# Substitutions in a nanobody against a winged helix-turn-helix protein

This site poses a problem of mixed chemistry: acidic and amide side chains, which give up water reluctantly, lie beside methionines and aromatic rings. A binder has to negotiate both kinds of surface. The target is a winged helix-turn-helix domain-containing protein from an uncultured Acetatifactor sp., and the binder is a nanobody (VHH). All structures and outcomes here are computed, not measured, and real binding may differ.

Target sequence: MSCWCVLKRNECSQNVYRMDNVAIHEKEHMVLLDGNPVELKPMEYSLLLMLVRHPNMVFSREQLLQEVWGDRYFGETRTVDNHIAILRKKLNWSEKIVTVHRVGYKLEVR

Starting nanobody: QVQLVESGGGLVQAEGSLRLSCLVSGDISGPVSMGWYRQAPGKQREFVARIGLFGRIDYADSVRGRFTISKDNSKKTLYLQMGSLQPEDTAVYYCRLLYRGDYWGQGTQVTVSS

Structure prediction before any mutation:
Amino acid sequence: MSCWCVLKRNECSQNVYRMDNVAIHEKEHMVLLDGNPVELKPMEYSLLLMLVRHPNMVFSREQLLQEVWGDRYFGETRTVDNHIAILRKKLNWSEKIVTVHRVGYKLEVR
Amino acid sequence: QVQLVESGGGLVQAEGSLRLSCLVSGDISGPVSMGWYRQAPGKQREFVARIGLFGRIDYADSVRGRFTISKDNSKKTLYLQMGSLQPEDTAVYYCRLLYRGDYWGQGTQVTVSS
Repeated sequence: MSCWCVLKRNECSQNVYRMDNVAIHEKEHMVLLDGNPVELKPMEYSLLLMLVRHPNMVFSREQLLQEVWGDRYFGETRTVDNHIAILRKKLNWSEKIVTVHRVGYKLEVR
Repeated sequence: QVQLVESGGGLVQAEGSLRLSCLVSGDISGPVSMGWYRQAPGKQREFVARIGLFGRIDYADSVRGRFTISKDNSKKTLYLQMGSLQPEDTAVYYCRLLYRGDYWGQGTQVTVSS
């Protein structure tokens, strides 16, 4: 269930992404697992948002680096792998975040 | 199998204009991100402009308002229109494409004389 704020003077519409037992309250930068807050670092949160906004889309590691870390980041693609591993662990999403071998990652939604 | 070939570089006087082209060859069947980067002698390669996966355009602050990135899908070509050129814009300009790999062109030299 989601709502969102249209204007600053009115009550804000809240974008809430729900996938299995995870809820993401975008306005509050808050992630709940089974109703309990999960601590995510800024880049972990940004990567999660990218995946949930584009379910079933396969992103290469380079695409994720550019979209999440930005055009000025020239670090290693292993950074993406590390953050994916963290998200899998913190959200119990080992089977939801799928490695597409030799291509990249996707968030799989039925 | 994806190749990028830049063209359109050259020598131009300050305040001049130049248009770079990047021809994409190879079979691409999904969304891509394309952009321009540049590298001046003795400096690291730096971002210039991008058309992202979802069509968003972004520019480095140093070129915003002077450069325009565009593409023509029918010609498989990415463009960079460069205006109000300054000597500080002197660099090798590289086309970049992000698909299922990270592809770079060989670069085209732009030299802006004072």

Numbering runs sequentially along each chain, without an antibody scheme. Each mutant is made from, and compared with, the best nanobody so far, called the template.

## Leu98Tyr

Leu98, in CDR3, rests against the target's helical Glu62, Gln63 and Gln66, and its backbone hydrogen-bonds to Gln63. In the prediction, Leu98Tyr seems to diminish affinity sharply. No reliable bound arrangement emerges, perhaps because a rigid ring is hard to fit so close to the helix. Leucine stays.

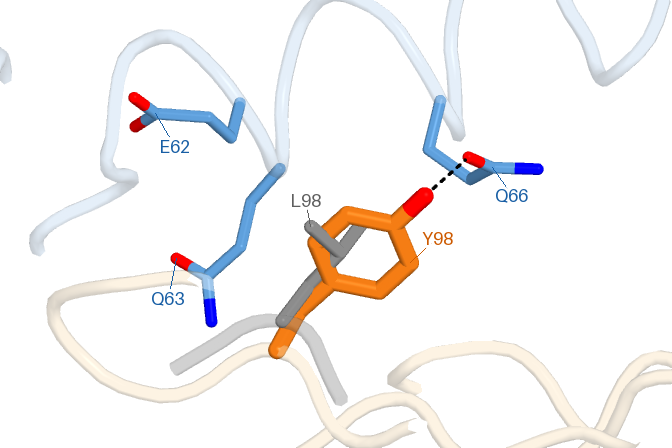
Leu98Tyr beside target Glu62, Gln63 and Gln66, with the old side chain gray, the new one orange and target residues blue. Dashes in these pictures mark polar contacts in a single prediction; the discussion ignores those that don't recur across predictions.

## Leu53Thr

Leu53, in CDR2, contacts target Phe59, Gln63 and Glu67, with a backbone hydrogen bond to Glu67. Following Leu53Thr, the complex shows severely impaired predicted binding. The mutant cannot be placed with confidence and is dropped. A shorter, more polar side chain probably covers Phe59 poorly.

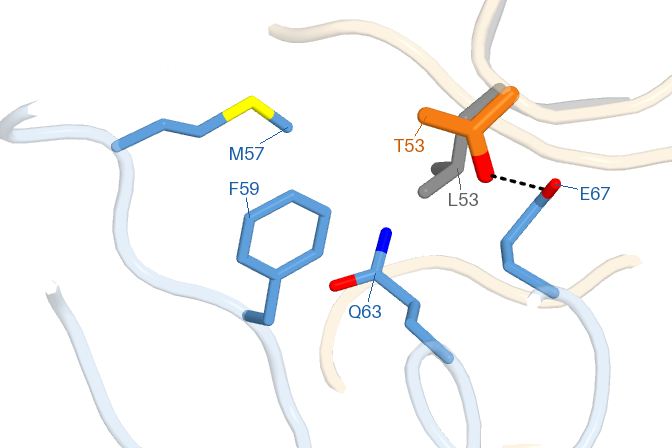
Leu53Thr with target Met57, Phe59, Gln63 and Glu67.

## Tyr59Ala

The nanobody's Tyr59, in CDR2, only grazes target Arg72. The computed effect of Tyr59Ala is neutral for binding. Alanine keeps the same marginal contact, suggesting that the ring contributes little. The template is unchanged.

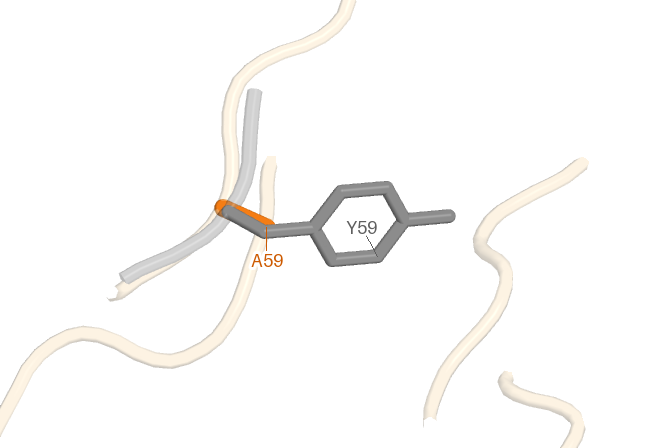
Tyr59Ala, with no target residue near enough to draw.

## Asp102His

Asp102, in CDR3, lies against target Glu62. The Asp102His variant is predicted to bind about as well as the template.

Histidine hardly reaches Glu62. Nanobody Tyr37 and Arg96 gain hydrogen bonds to target Asp71 and Gln66, respectively, and nanobody Asp58 no longer sits close to the like charge of Asp71. However, framework packing on target Phe74 and Arg72 is lost. These shifts may cancel, and aspartate is retained.

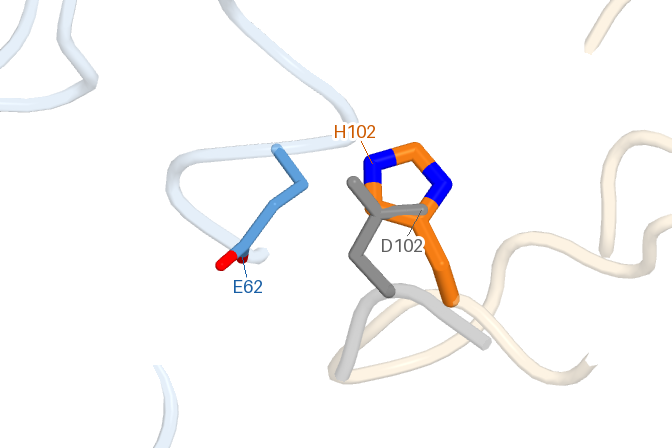
Asp102His beside target Glu62.

## Ser33Arg + Leu53Tyr + Arg100Gln

Ser33, in CDR1, hydrogen-bonds to target Gln66. Leu53 meets target Phe59, Gln63 and Glu67, while Arg100, in CDR3, leans on target Val103. The combination is a large predicted loss for binding and is discarded. No credible complex forms. Larger side chains at 33 and 53 could crowd the helix, but their effects cannot be separated from that of Arg100Gln.

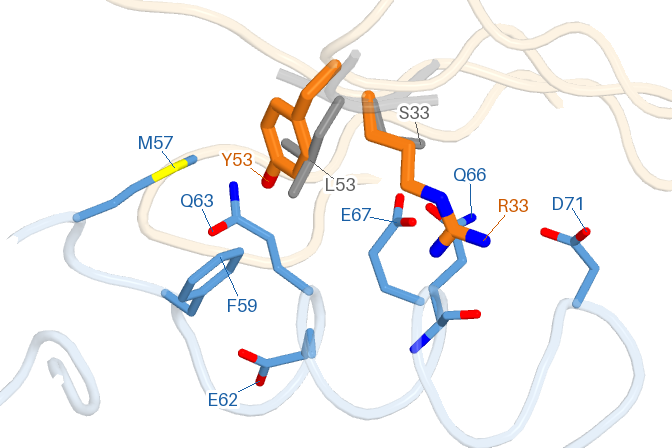
Leu53Tyr and Ser33Arg laid onto the template's pose, with target Met57, Phe59, Glu62, Gln63, Gln66, Glu67 and Asp71.

## Phe54Tyr + Tyr99Arg + Asp102Gln

Phe54, in CDR2, sits against target His54, Met57 and Phe59. In CDR3, Tyr99 makes backbone hydrogen bonds to target Ser60 and Gln63, and Asp102 touches target Glu62. The thing to know about this set is that it greatly weakens the modelled interaction. Its placement is uncertain, and it is not kept. Burying a hydroxyl in a largely nonpolar patch is one possible cost, though any of the substitutions could be responsible.

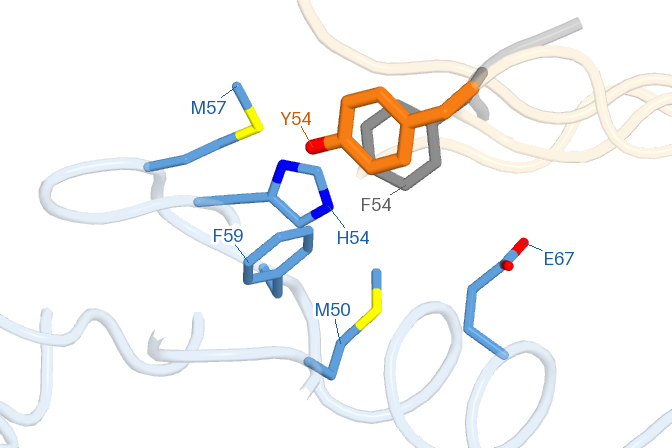
Phe54Tyr with target Met50, His54, Met57, Phe59 and Glu67.

## Tyr59Trp

Nanobody Tyr59, with its faint contact to target Arg72, now becomes a larger aromatic. Tyr59Trp seems to leave predicted affinity intact. Tryptophan also just brushes Arg72. Since alanine behaves similarly, this position probably lies outside the working interface. Tyrosine remains.

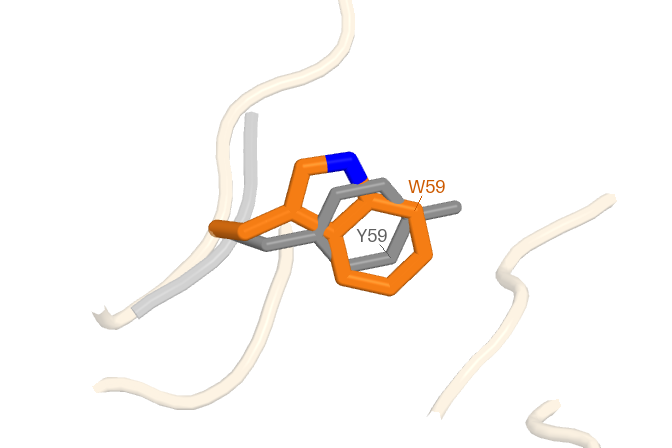
Tyr59Trp, with no target residue within drawing range.

## Pro31Phe + Arg50Lys + Arg96Lys

Pro31, in CDR1, touches target Met57. Arg50, in CDR2, lies along target Gln66 and Asp71, forming a salt bridge with the latter, and Arg96, in CDR3, skims Gln66. Following these substitutions, the complex shows much poorer computed binding.

No dependable pose is found, and the template stands. Lysine preserves charge but lacks arginine's flat, multidentate head, while replacing proline may reshape CDR1. Neither explanation is tested alone.

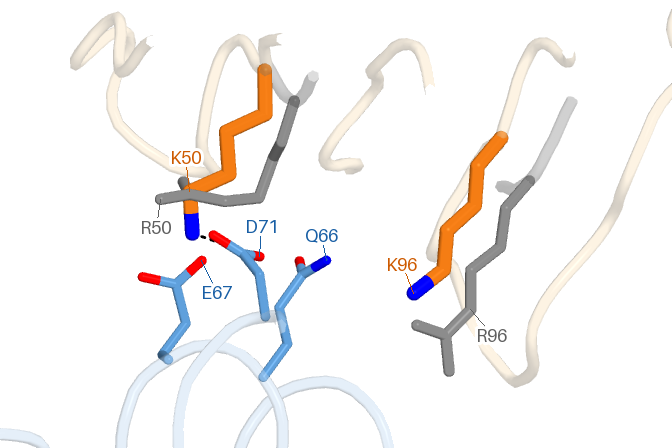
Arg50Lys and Arg96Lys near target Gln66, Glu67 and Asp71.

## Tyr99Gly

Tyr99 bonds to target Ser60 and Gln63 through its backbone. The predicted effect of Tyr99Gly is favorable for binding, and this mutant becomes the template.

Glycine makes only slight contact with those two residues, while framework Tyr37 trades packing on target Phe74 for a hydrogen bond to target Asp71. The contacts do not clearly explain the gain. Glycine's backbone freedom may let CDR3 settle more comfortably.

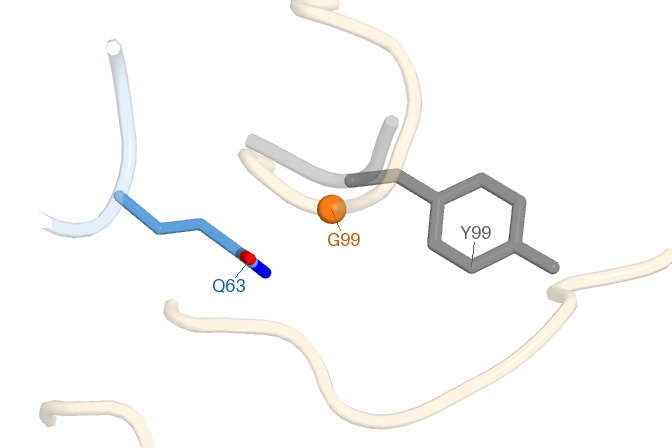
Tyr99Gly beside target Gln63.

## Arg50Ser + Gly52Glu + Phe54Asn

In this template, Arg50 contacts target Gln66 and forms salt bridges with target Glu67 and Asp71. Gly52 barely reaches Glu67, and Phe54 covers target His54, Met57 and Phe59. The variant is expected to bind far less avidly than the template.

It has no convincing docked position and is set aside. Removing a cation, adding an anion near Glu67 and giving up aromatic packing are all plausible contributors.

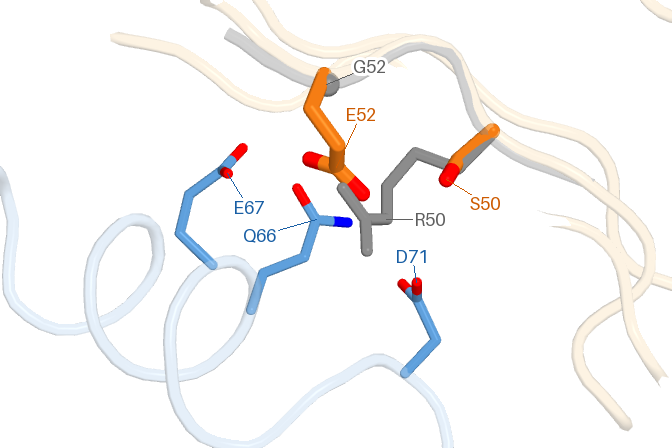
Arg50Ser and Gly52Glu laid onto the template's pose, near target Gln66, Glu67 and Asp71.

## Gly52Leu + Phe54Tyr + Gly99Arg

Gly52 lightly touches target Glu67, Phe54 occupies the target's patch around Met57, and Gly99 grazes target Ser60 and Gln63. Together these substitutions are a heavy loss for modelled binding. The complex is unresolved, so none is kept. Tyr54 and Arg99 also appear together in an earlier poor mutant, which casts suspicion on the pair without singling out either or clearing Leu52.

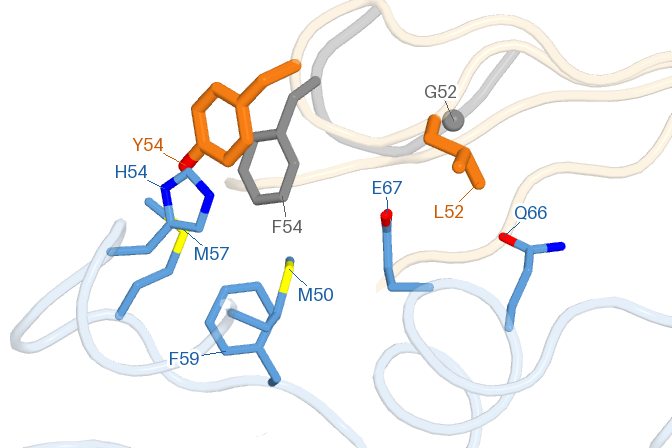
Phe54Tyr and Gly52Leu with target Met50, His54, Met57, Phe59, Gln66 and Glu67.

## Leu98Arg

Leu98 still lies against target Glu62, Gln63 and Gln66. Leu98Arg strongly weakens the predicted interaction. Despite the nearby acid, arginine yields no trustworthy pose and is not adopted. Taken with the tyrosine result, this suggests that a compact nonpolar shape matters more here than a complementary charge.

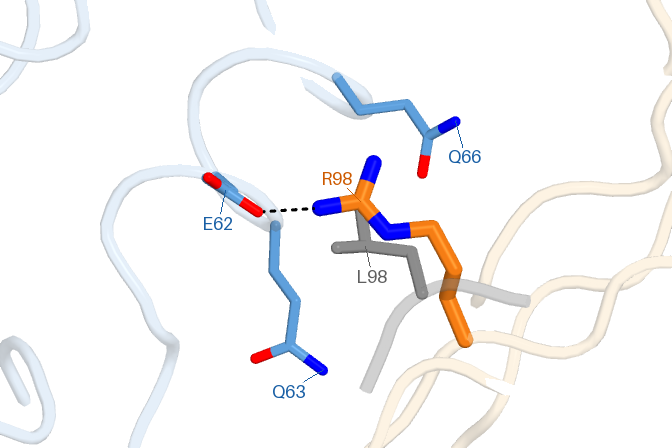
Leu98Arg against target Glu62, Gln63 and Gln66.

## Gly52Asn + Leu98Val + Arg100Leu

Gly52 sits at the edge of target Glu67, Leu98 meets target Glu62, Gln63 and Gln66, and Arg100 rests on target Val103. This combination seems to enhance computed affinity and becomes the template.

Asn52 packs against Glu67 and hydrogen-bonds to it, as suits a neutral donor beside a carboxylate. Val98 keeps leucine's packing partners, while Leu100 only skims target Ser60, Glu62 and Val103. Nanobody Phe54 now reaches target Met50. Nanobody Tyr37 regains target Phe74 and shifts its hydrogen bond to the backbone of target Asp71. Meanwhile, nanobody Pro31 and Leu53 lose their packing on target Met57 and Phe59, respectively. The new bond at 52 may help, but the credit belongs to the set.

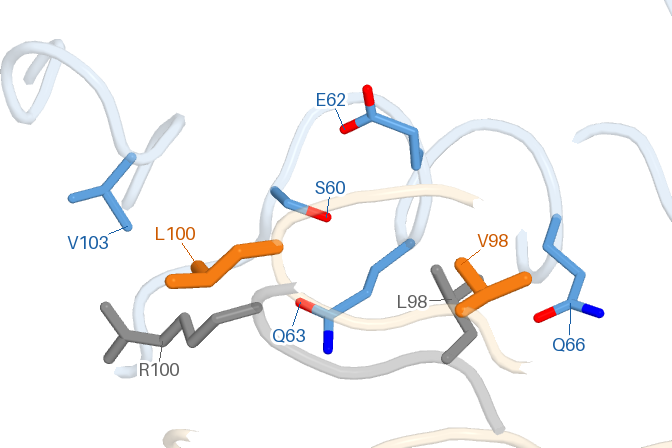
Leu98Val and Arg100Leu with target Ser60, Glu62, Gln63, Gln66 and Val103.

## Asp58Ala

Asp58, in CDR2, holds its negative charge close to target Asp71. Following Asp58Ala, the complex shows improved predicted binding, and the substitution is carried forward.

Alanine scarcely touches Asp71, so relief of repulsion is the likely reason. Nanobody Leu53 also recovers target Phe59. The gain comes even though nanobody Arg50 loses its contact with target Gln66 and its salt bridge to target Glu67.

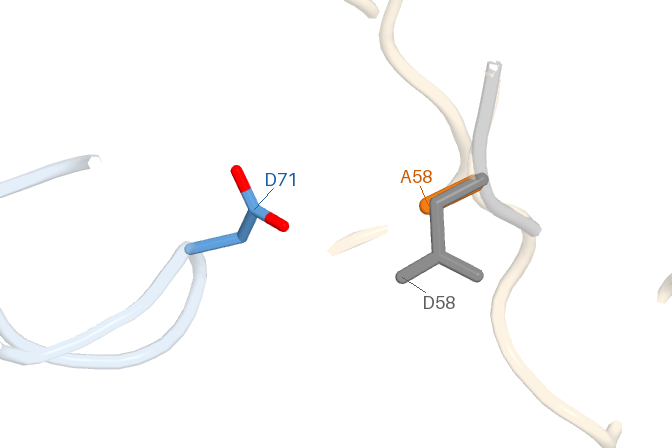
Asp58Ala beside target Asp71.

## Val98Tyr

Val98 packs against target Glu62, Gln63 and Gln66. The modelled effect of Val98Tyr is unfavorable for binding, so valine stays.

Tyrosine touches the same residues, but hydrogen bonds from nanobody Ser33 to target Gln66 and from nanobody Tyr37 to the target Asp71 backbone disappear. Framework Trp104 loses target Phe74, and nanobody Asp102 comes close to the like charge of target Glu62. The ring appears to fit only by disturbing its neighbors.

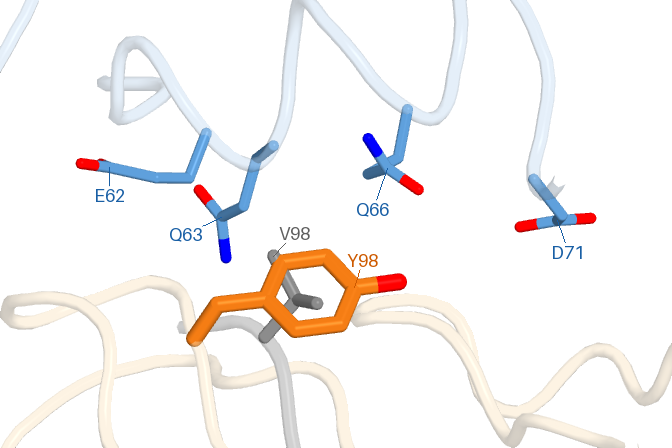
Val98Tyr with target Glu62, Gln63, Gln66 and Asp71.

## Gly101Asp

Gly101, in CDR3, has only a glancing contact with target Glu62. The Gly101Asp variant is predicted to bind about as well as the template. Aspartate remains equally peripheral. Nanobody Leu100 gains packing on target Val103, possibly offset by nanobody Asp102 approaching the like-charged Glu62. Glycine is retained.

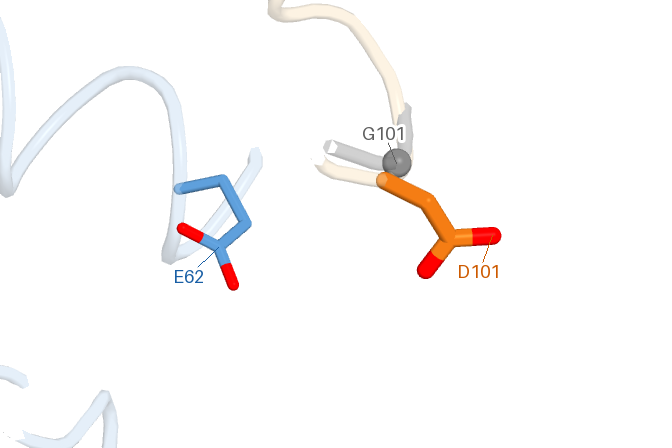
Gly101Asp near target Glu62.

## What this target wants

The best design carries Gly52Asn + Asp58Ala + Leu98Val + Tyr99Gly + Arg100Leu. Its interface is modelled with confidence, and its predicted binding is far better than that of the starting nanobody.

Final nanobody: QVQLVESGGGLVQAEGSLRLSCLVSGDISGPVSMGWYRQAPGKQREFVARINLFGRIAYADSVRGRFTISKDNSKKTLYLQMGSLQPEDTAVYYCRLVGLGDYWGQGTQVTVSS

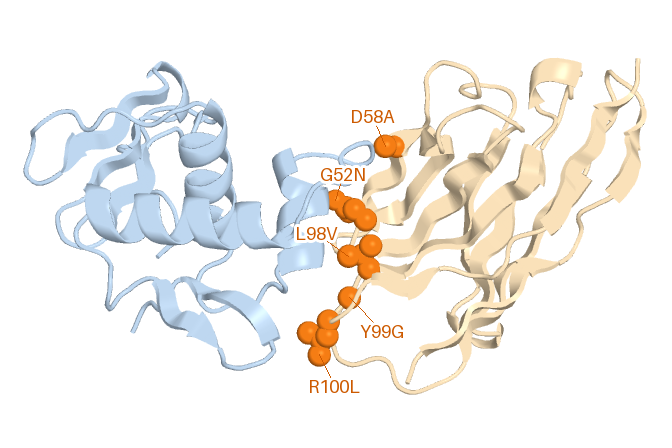
The final complex, with the target pale blue, the nanobody pale orange and side chains that differ from the start as orange spheres.

The predictions favor nonpolar CDR2 side chains on the target's hydrophobic patch: Leu53 against Phe59 and Glu67, and Phe54 against Met50, His54, Met57 and Phe59. Threonine at 53 fares badly on its own, whereas the evidence at 54 comes only from combined substitutions.

Along the target's polar helix, the favored design uses compact residues. Its Val98 packs on Glu62, Gln63 and Gln66, its Ser33 hydrogen-bonds to Gln66, and its Asn52 to Glu67. The backbones of its Pro31 and Gly99 bond to target Gln63 and Ser60. At the target's loop from Asp71 to Phe74, nanobody Arg50 supplies a countercharge with a neutral Ala58 nearby, while framework Tyr37, Phe47 and Trp104 provide aromatic packing.

The predictions argue against tyrosine or arginine at nanobody position 98 and against an acid at 58, facing target Asp71. Nanobody positions 59, 101 and 102 tolerate the single substitutions tried, with no predicted gain.